Interviewer: What is the target, and where does the binder sit?

Designer: It is the MGS-like domain of PurH, a bifunctional purine biosynthesis protein from Thermosynechococcus vestitus. A helical minibinder of 68 residues sits against a helix, neighboring strands and loops. All structures and binding effects here are computed predictions, not laboratory measurements.

Interviewer: The target sequence is: MGRMALLSTSNKQGLVELARALVQEFGFTLLSSGGTAKALQTAGIPVTTVSEYTGAPEILGGRVKTLHPKIHGGILARRDRPQDEADLQAQAIHPIDLVVVNLYPFAETIAQPNVTLAEAIEQIDIGGPTLIRAAAKNHAHVTVLV

The starting binder is: SMKYPVAIYAYLTYDPKELSDEQLKEVIREGIAAYGAPDDSEETVDSVAEIVRNNTLTEVLRMAFESN

Folding the sequences together gives this model.
Amino acid sequence: MGRMALLSTSNKQGLVELARALVQEFGFTLLSSGGTAKALQTAGIPVTTVSEYTGAPEILGGRVKTLHPKIHGGILARRDRPQDEADLQAQAIHPIDLVVVNLYPFAETIAQPNVTLAEAIEQIDIGGPTLIRAAAKNHAHVTVLV
Amino acid sequence: SMKYPVAIYAYLTYDPKELSDEQLKEVIREGIAAYGAPDDSEETVDSVAEIVRNNTLTEVLRMAFESN
Repeated sequence: MGRMALLSTSNKQGLVELARALVQEFGFTLLSSGGTAKALQTAGIPVTTVSEYTGAPEILGGRVKTLHPKIHGGILARRDRPQDEADLQAQAIHPIDLVVVNLYPFAETIAQPNVTLAEAIEQIDIGGPTLIRAAAKNHAHVTVLV
Repeated sequence: SMKYPVAIYAYLTYDPKELSDEQLKEVIREGIAAYGAPDDSEETVDSVAEIVRNNTLTEVLRMAFESN
């Protein structure tokens, strides 16, 4: 299994070109979910879904997708620490070397003229910012692209 | 250097070929802000715009990975 990249992005403009380059030119194995995974699959780009990789379904209407030890363990593990490597092996976690997250600004969502409170609440993104914070904490080993 | 990640931000967010030079520079300023990059000078904005105009996505990705 090659180096692993997690693609969690709402912007599809450059997604397929980026993903194709990561697989073809850089040998990455891609993780993704939801509409991102469907777009990649439609373009013929090999992608493993997050739920396939973790063995956990998306739950709570999609509020819980990437909040899983196999995702965050892969991002947070220090590559130069034998105890961290042993933890990854014991839990069957593959290191995640690249995180691509394109955040959807909450402010733009609530500026829409007809948005309800319920709609605004569901647009609060938890997964993306959490992935960025994890990758930033482990910046010595993990690349983040936004 | 944050120049290559910011250039990739532009590719992911918009089609740079459809942007005027001033529109591209505005997107680049957005990317600098998104990364919290300390160098937000117009010289840096101009340099990133040249990277976007003069390179393929694969070339920019390679530079981003090599500069880490």

Each variant is made from the best design so far, the parent. What does Y11W+A64L do?

Designer: Binder Tyr11, in helix 1, grazes target Gly14, while binder Ala64, in helix 4, has no steady contact. The modelled interaction gets much stronger, and this becomes the parent. The new Trp11 brushes target Gln13, Gly14 and Glu17, and Leu64 packs against target Leu145, though binder Phe65 loses target Leu98. Added hydrophobic packing may explain the gain, but neither replacement is isolated.

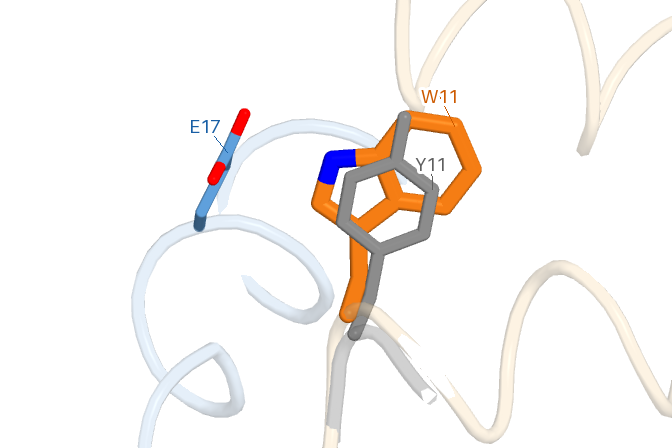
Y11W near target Glu17, with the old side chain gray, the new one orange and target residues blue. Throughout, dashed lines are the polar contacts of just the one model drawn; a bond that most other predictions lack is treated as absent in the text.

Interviewer: What about Y9F+L64I?

Designer: Binder Tyr9, in helix 1, rests on target Val146, and binder Leu64 on target Leu145. The pair is computed to be strongly unfavorable, with no reliable placement of the binder. The tyrosine hydroxyl or leucine's shape may matter.

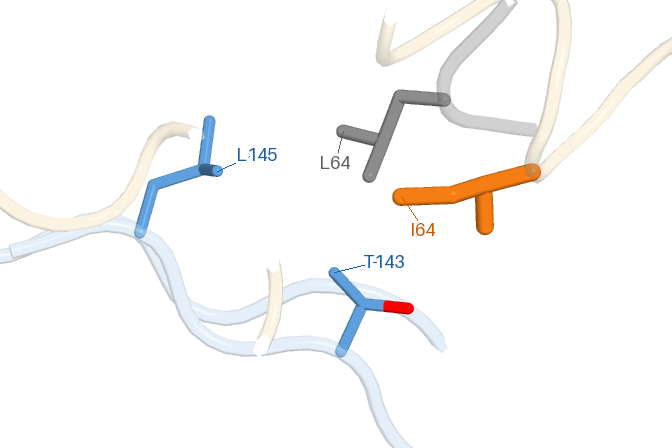
L64I beside target Thr143 and Leu145.

Interviewer: And Y14S?

Designer: Binder Tyr14 lies in a loop, just reaching target Gln13. The modelled interaction gets stronger, so serine is carried forward. It touches the same glutamine just as lightly, and the contacts don't explain the gain.

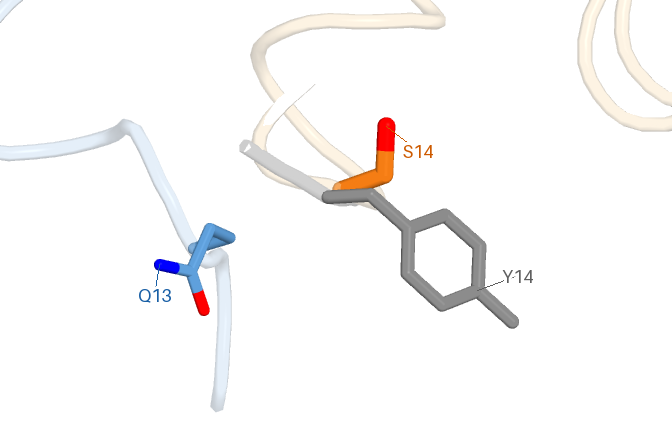
Y14S beside target Gln13.

Interviewer: How does L12M+L57Y fare?

Designer: Binder Leu12, in helix 1, packs against target Leu18 and shares a backbone hydrogen bond with target Gln13. Binder Leu57, in helix 4, lies against target Glu17 and Leu18. The modelled interaction gets much weaker. Methionine reaches target Leu18 and Val100 but lacks the hydrogen bond, tyrosine keeps leucine's partners, and binder Thr58 loses target Phe26. The longer side chains may shift the binder.

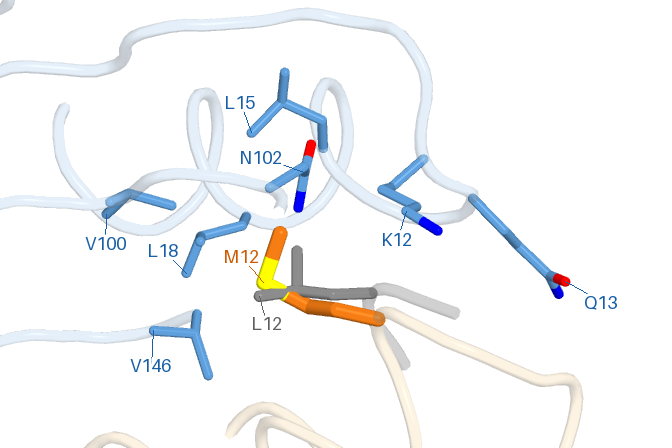
L12M among target Gln13, Leu18 and Val100.

Interviewer: What happens with L12D alone?

Designer: It replaces the same leucine, which meets target Leu18 and Gln13. This is computed to be highly unfavorable, and no dependable binding geometry emerges. A short, charged side chain probably pays heavily for shedding water beside a hydrophobic surface.

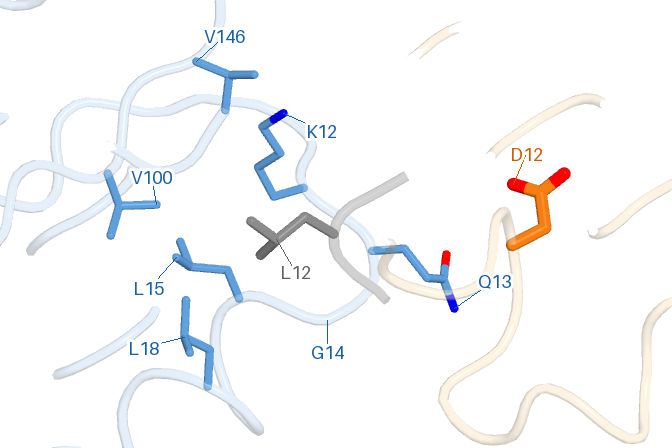
L12D laid onto the parent's pose, near target Gln13, Leu15 and Leu18.

Interviewer: And L12V+F65L?

Designer: Binder Leu12 meets target Leu18 and Gln13, while binder Phe65, in helix 4, covers target Leu22, Phe26 and Phe28. The modelled interaction is far weaker. Valine packs only against target Lys12, without the backbone bond. The new Leu65 meets target Phe26, Phe28 and Thr143, leaving target Leu22 to binder Leu61. Either smaller side chain may fill its space less well.

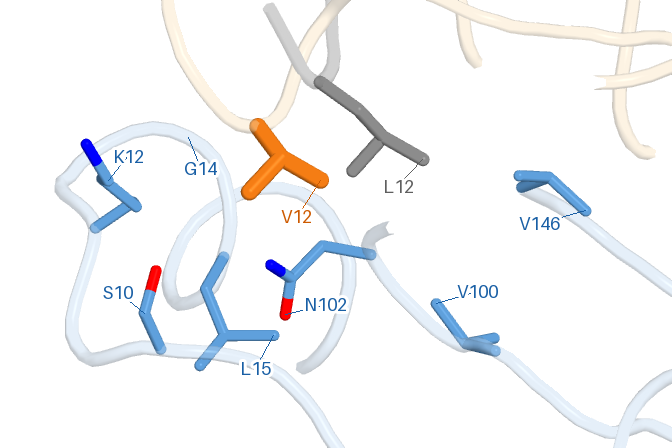
L12V near target Lys12, Leu15 and Val100.

Interviewer: What does T13Q+T58F do?

Designer: Binder Thr13, in helix 1, skims target Lys12 and Gln13, and binder Thr58, in helix 4, sits against target Glu25 and Phe26. The variant is computed to be unfavorable. Glutamine brushes target Asn11 and Gln13, and phenylalanine keeps threonine's partners, so the contacts offer no clear cause.

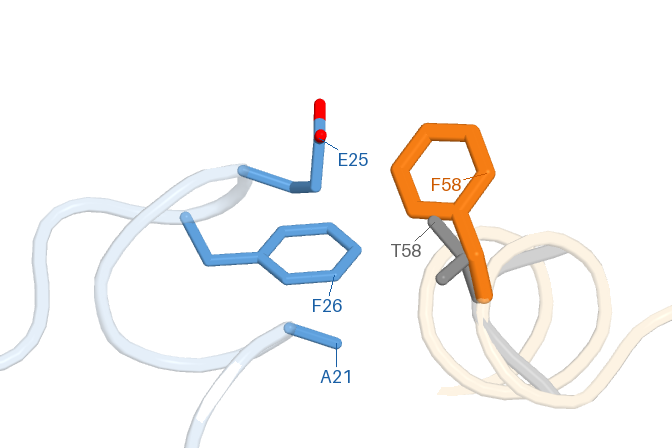
T58F beside target Ala21, Glu25 and Phe26.

Interviewer: How about W11H+L57Y?

Designer: Binder Trp11 lightly touches target Gln13, Gly14 and Glu17, and binder Leu57 rests on target Glu17 and Leu18. The modelled interaction weakens sharply, leaving the binder's placement uncertain. Both variants containing L57Y fare badly, which casts suspicion on that ring without isolating it.

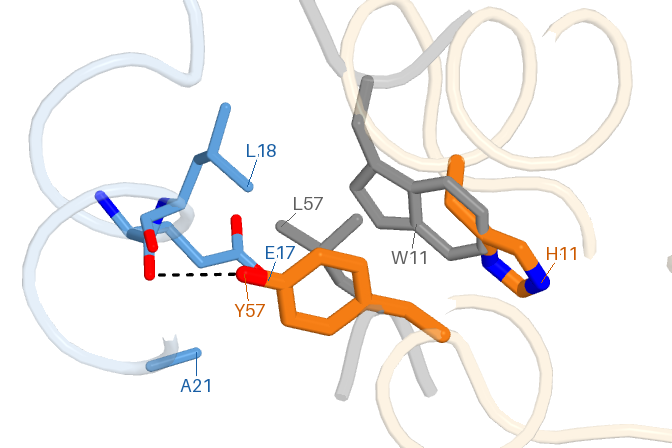
L57Y and W11H with target Glu17, Leu18 and Ala21.

Interviewer: And I8L+Y35V?

Designer: Binder Ile8, in helix 1, contacts target Leu145. Binder Tyr35, in helix 2, packs against target Val146 and hydrogen bonds to its backbone. Together the replacements are computed to be very unfavorable. Leucine retains isoleucine's contact, but valine has no steady partner. Binder Leu12 and Leu61 gain contacts, while binder Phe65 loses target Leu22 and Phe26. Losing tyrosine's reach may let the binder settle differently.

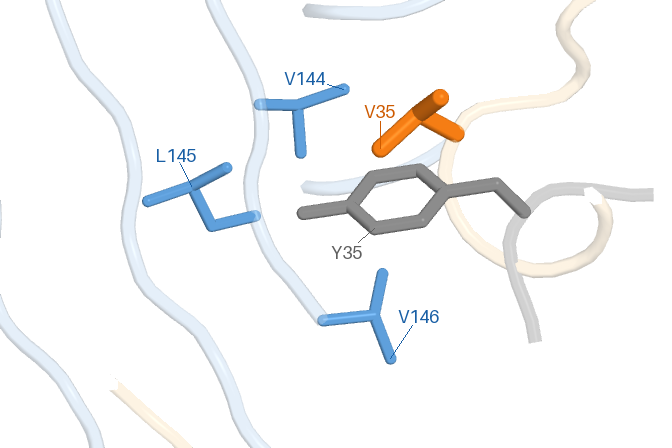
Y35V near target Val144, Leu145 and Val146.

Interviewer: What comes of T13Q+R62I?

Designer: Binder Thr13 grazes target Lys12 and Gln13, and binder Arg62, in helix 4, leans on target Phe26. The modelled interaction gets weaker. Both new residues keep those partners, but binder Thr58 loses target Phe26. That loss may contribute, as may T13Q, shared with another weaker variant.

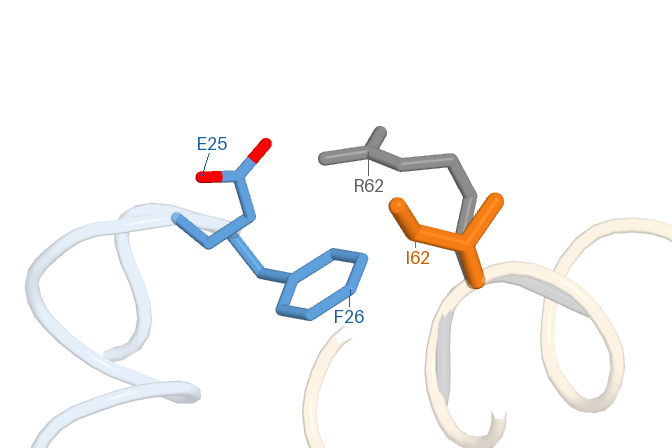
R62I beside target Glu25 and Phe26.

Interviewer: What about T58K by itself?

Designer: Binder Thr58 touches target Glu25 and Phe26. The replacement is computed to be unfavorable. Lysine keeps only the glutamate contact, so an opposite charge apparently isn't enough to make up for threonine's fit.

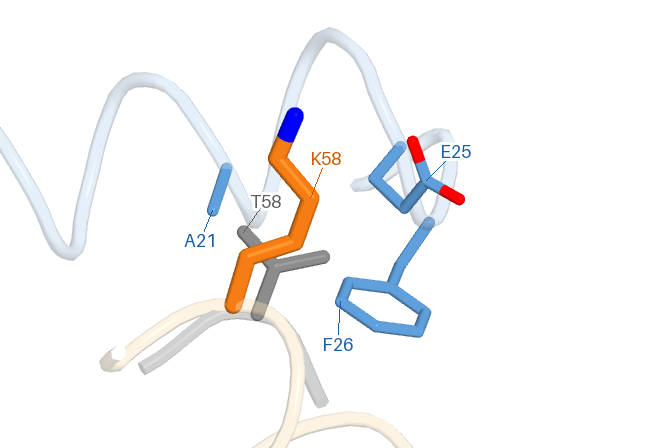
T58K beside target Ala21, Glu25 and Phe26.

Interviewer: And T13H+N68Q?

Designer: Binder Thr13 only skims target Lys12 and Gln13, and Asn68, at the binder's tail, has no stable contact. The modelled interaction gets stronger, making this the parent. Histidine hydrogen bonds to target Lys12, and glutamine to target Thr143. Longer polar side chains plausibly bridge gaps the originals could not, though either might supply the gain.

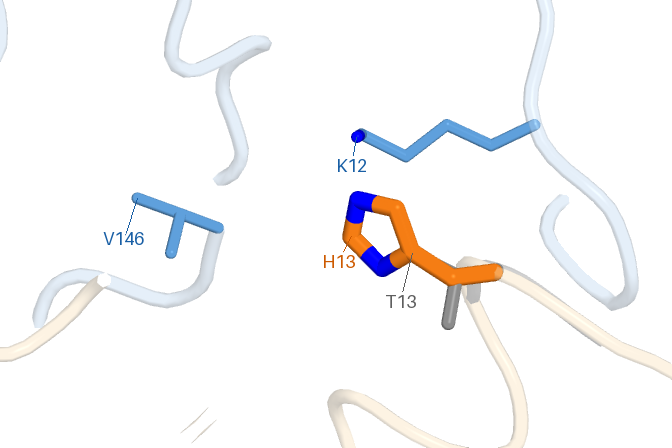
T13H with target Lys12 and Val146.

Interviewer: How does H13Y+L57V fare?

Designer: Binder His13 bonds to target Lys12, and binder Leu57 covers target Glu17 and Leu18. A much weaker modelled interaction results. Tyrosine loses the bond and grazes target Asn102, Leu103 and Val146, while valine keeps only target Glu17. Binder Ile8, Leu12 and Leu61 pick up packing, which seemingly cannot offset these losses.

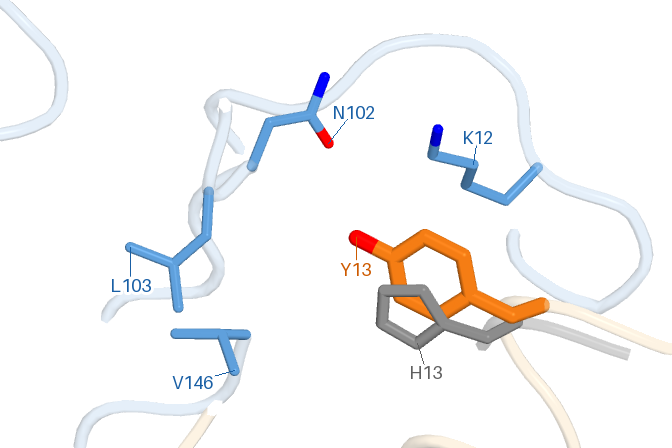
H13Y among target Lys12, Asn102, Leu103 and Val146.

Interviewer: What does L12E+Y35H do?

Designer: In this parent, binder Leu12 packs against target Lys12 and Leu18 and bonds to target Gln13, while binder Tyr35 engages target Val146. The pair is computed to be unfavorable. Histidine preserves tyrosine's packing and hydrogen bond, and binder Leu64 gains target Thr143, but glutamate retains only target Leu18. Glutamate is the likelier cause, though its longer chain may be tolerated better than aspartate's.

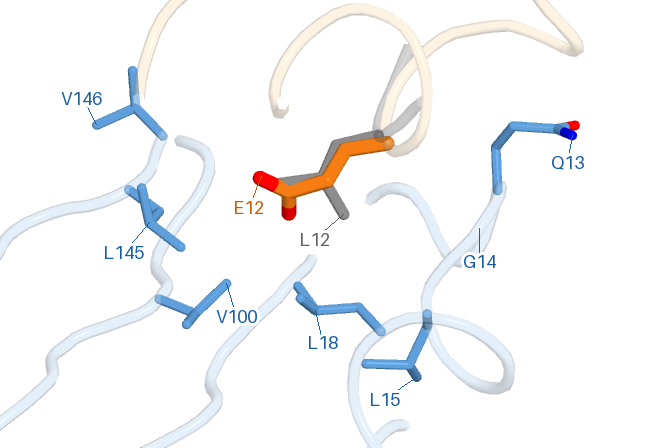
L12E near target Gln13, Leu18 and Val100.

Interviewer: And Y9V+L57F?

Designer: Binder Tyr9 lies on target Val146, and binder Leu57 on target Glu17 and Leu18. The modelled interaction gets far weaker, with no trustworthy arrangement to inspect. Valine may be too short, or phenylalanine too bulky.

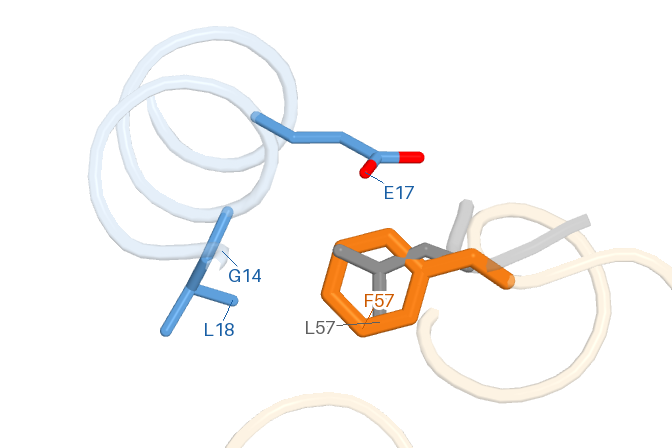
L57F beside target Gly14, Glu17 and Leu18.

Interviewer: What about W11Y+S14Y?

Designer: These restore two starting residues. Binder Trp11 brushes target Gln13, Gly14 and Glu17, and binder Ser14 brushes target Gln13. The modelled interaction is essentially unchanged, and the parent stays. Both tyrosines make only glancing contacts. This hints that A64L matters more than Y11W in the first variant, and that serine's benefit depends on context, although the two reversals could also offset each other.

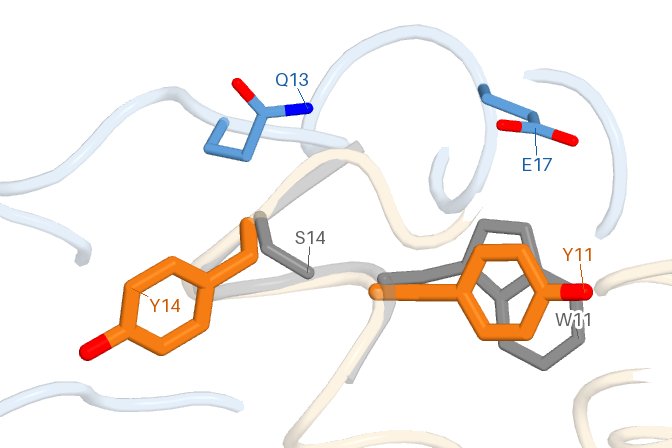
W11Y and S14Y with target Gln13 and Glu17.

Interviewer: How about L12P+D15E?

Designer: Binder Leu12 engages target Lys12, Gln13 and Leu18, while Asp15, in a binder loop, just reaches target Gln13. The variant is computed to be strongly unfavorable and cannot be placed with confidence. Proline lacks an amide hydrogen and may distort the helix, though its effect isn't separated from glutamate's.

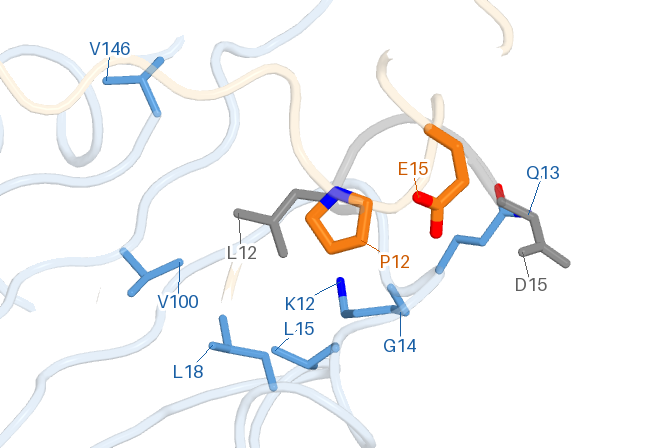
L12P and D15E near target Lys12, Gln13 and Leu18.

Interviewer: And L12D+L57H?

Designer: Both binder leucines pack against target Leu18, with the first also meeting target Lys12 and Gln13, and the second target Glu17. The modelled interaction gets much weaker. Aspartate makes only faint contacts, without the backbone bond, and histidine keeps only target Leu18. Binder Leu64 gains target Thr143 and binder Phe65 gains target Leu98, but polar groups probably cover the target's leucine poorly.

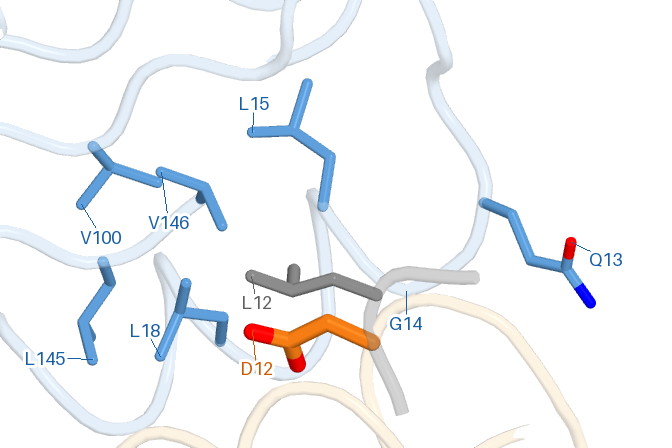
L12D near target Gln13, Gly14 and Leu18.

Interviewer: Which design ranks best overall?

Designer: The one carrying Y11W+T13H+Y14S+A64L+N68Q. Its modelled interaction is much stronger than the starting binder's, and its interface is predicted with confidence.

Its sequence is: SMKYPVAIYAWLHSDPKELSDEQLKEVIREGIAAYGAPDDSEETVDSVAEIVRNNTLTEVLRMLFESQ

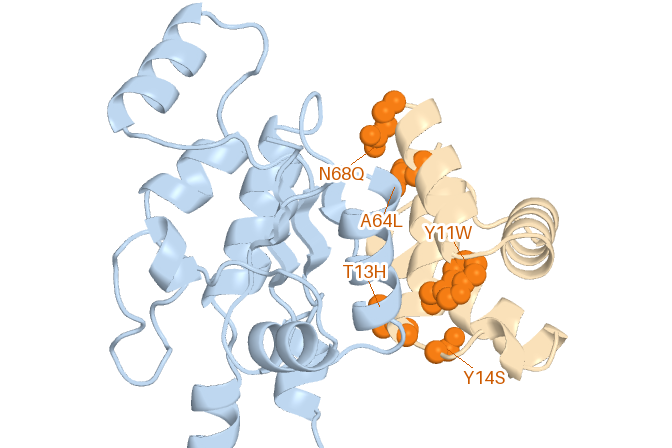
The whole final complex, with the target pale blue, the binder pale orange and side chains that differ from the start as orange spheres.

Interviewer: So what does this target want from a binder?

Designer: The predictions favor closely fitted hydrophobic side chains. Binder Leu12, Leu57 and Leu61 gather around target Leu18, and binder Phe65 covers target Leu22, Phe26 and Phe28, with binder Thr58 and Arg62 alongside. Binder Pro5 and Ile8 meet target Leu145, while binder Tyr9 and Tyr35 meet target Val146. Leucine also appears useful at binder position 64, although it isn't among the final design's main contacts.

Around that packing, the predictions favor hydrogen bonds: from binder Leu12's backbone to target Gln13, from binder Tyr35 to target Val146's backbone, and from binder His13 and Gln68 to target Lys12 and Thr143. Binder positions 11 and 14 seem to allow some choice.

They most directly disfavor aspartate at binder position 12 and lysine at 58. Every variant replacing binder Tyr9, Leu12, Tyr35 or Leu57 is also computed to be unfavorable, mostly in pairs, so the predictions favor keeping those tyrosines and avoiding charge, rings or a different shape at the two leucines.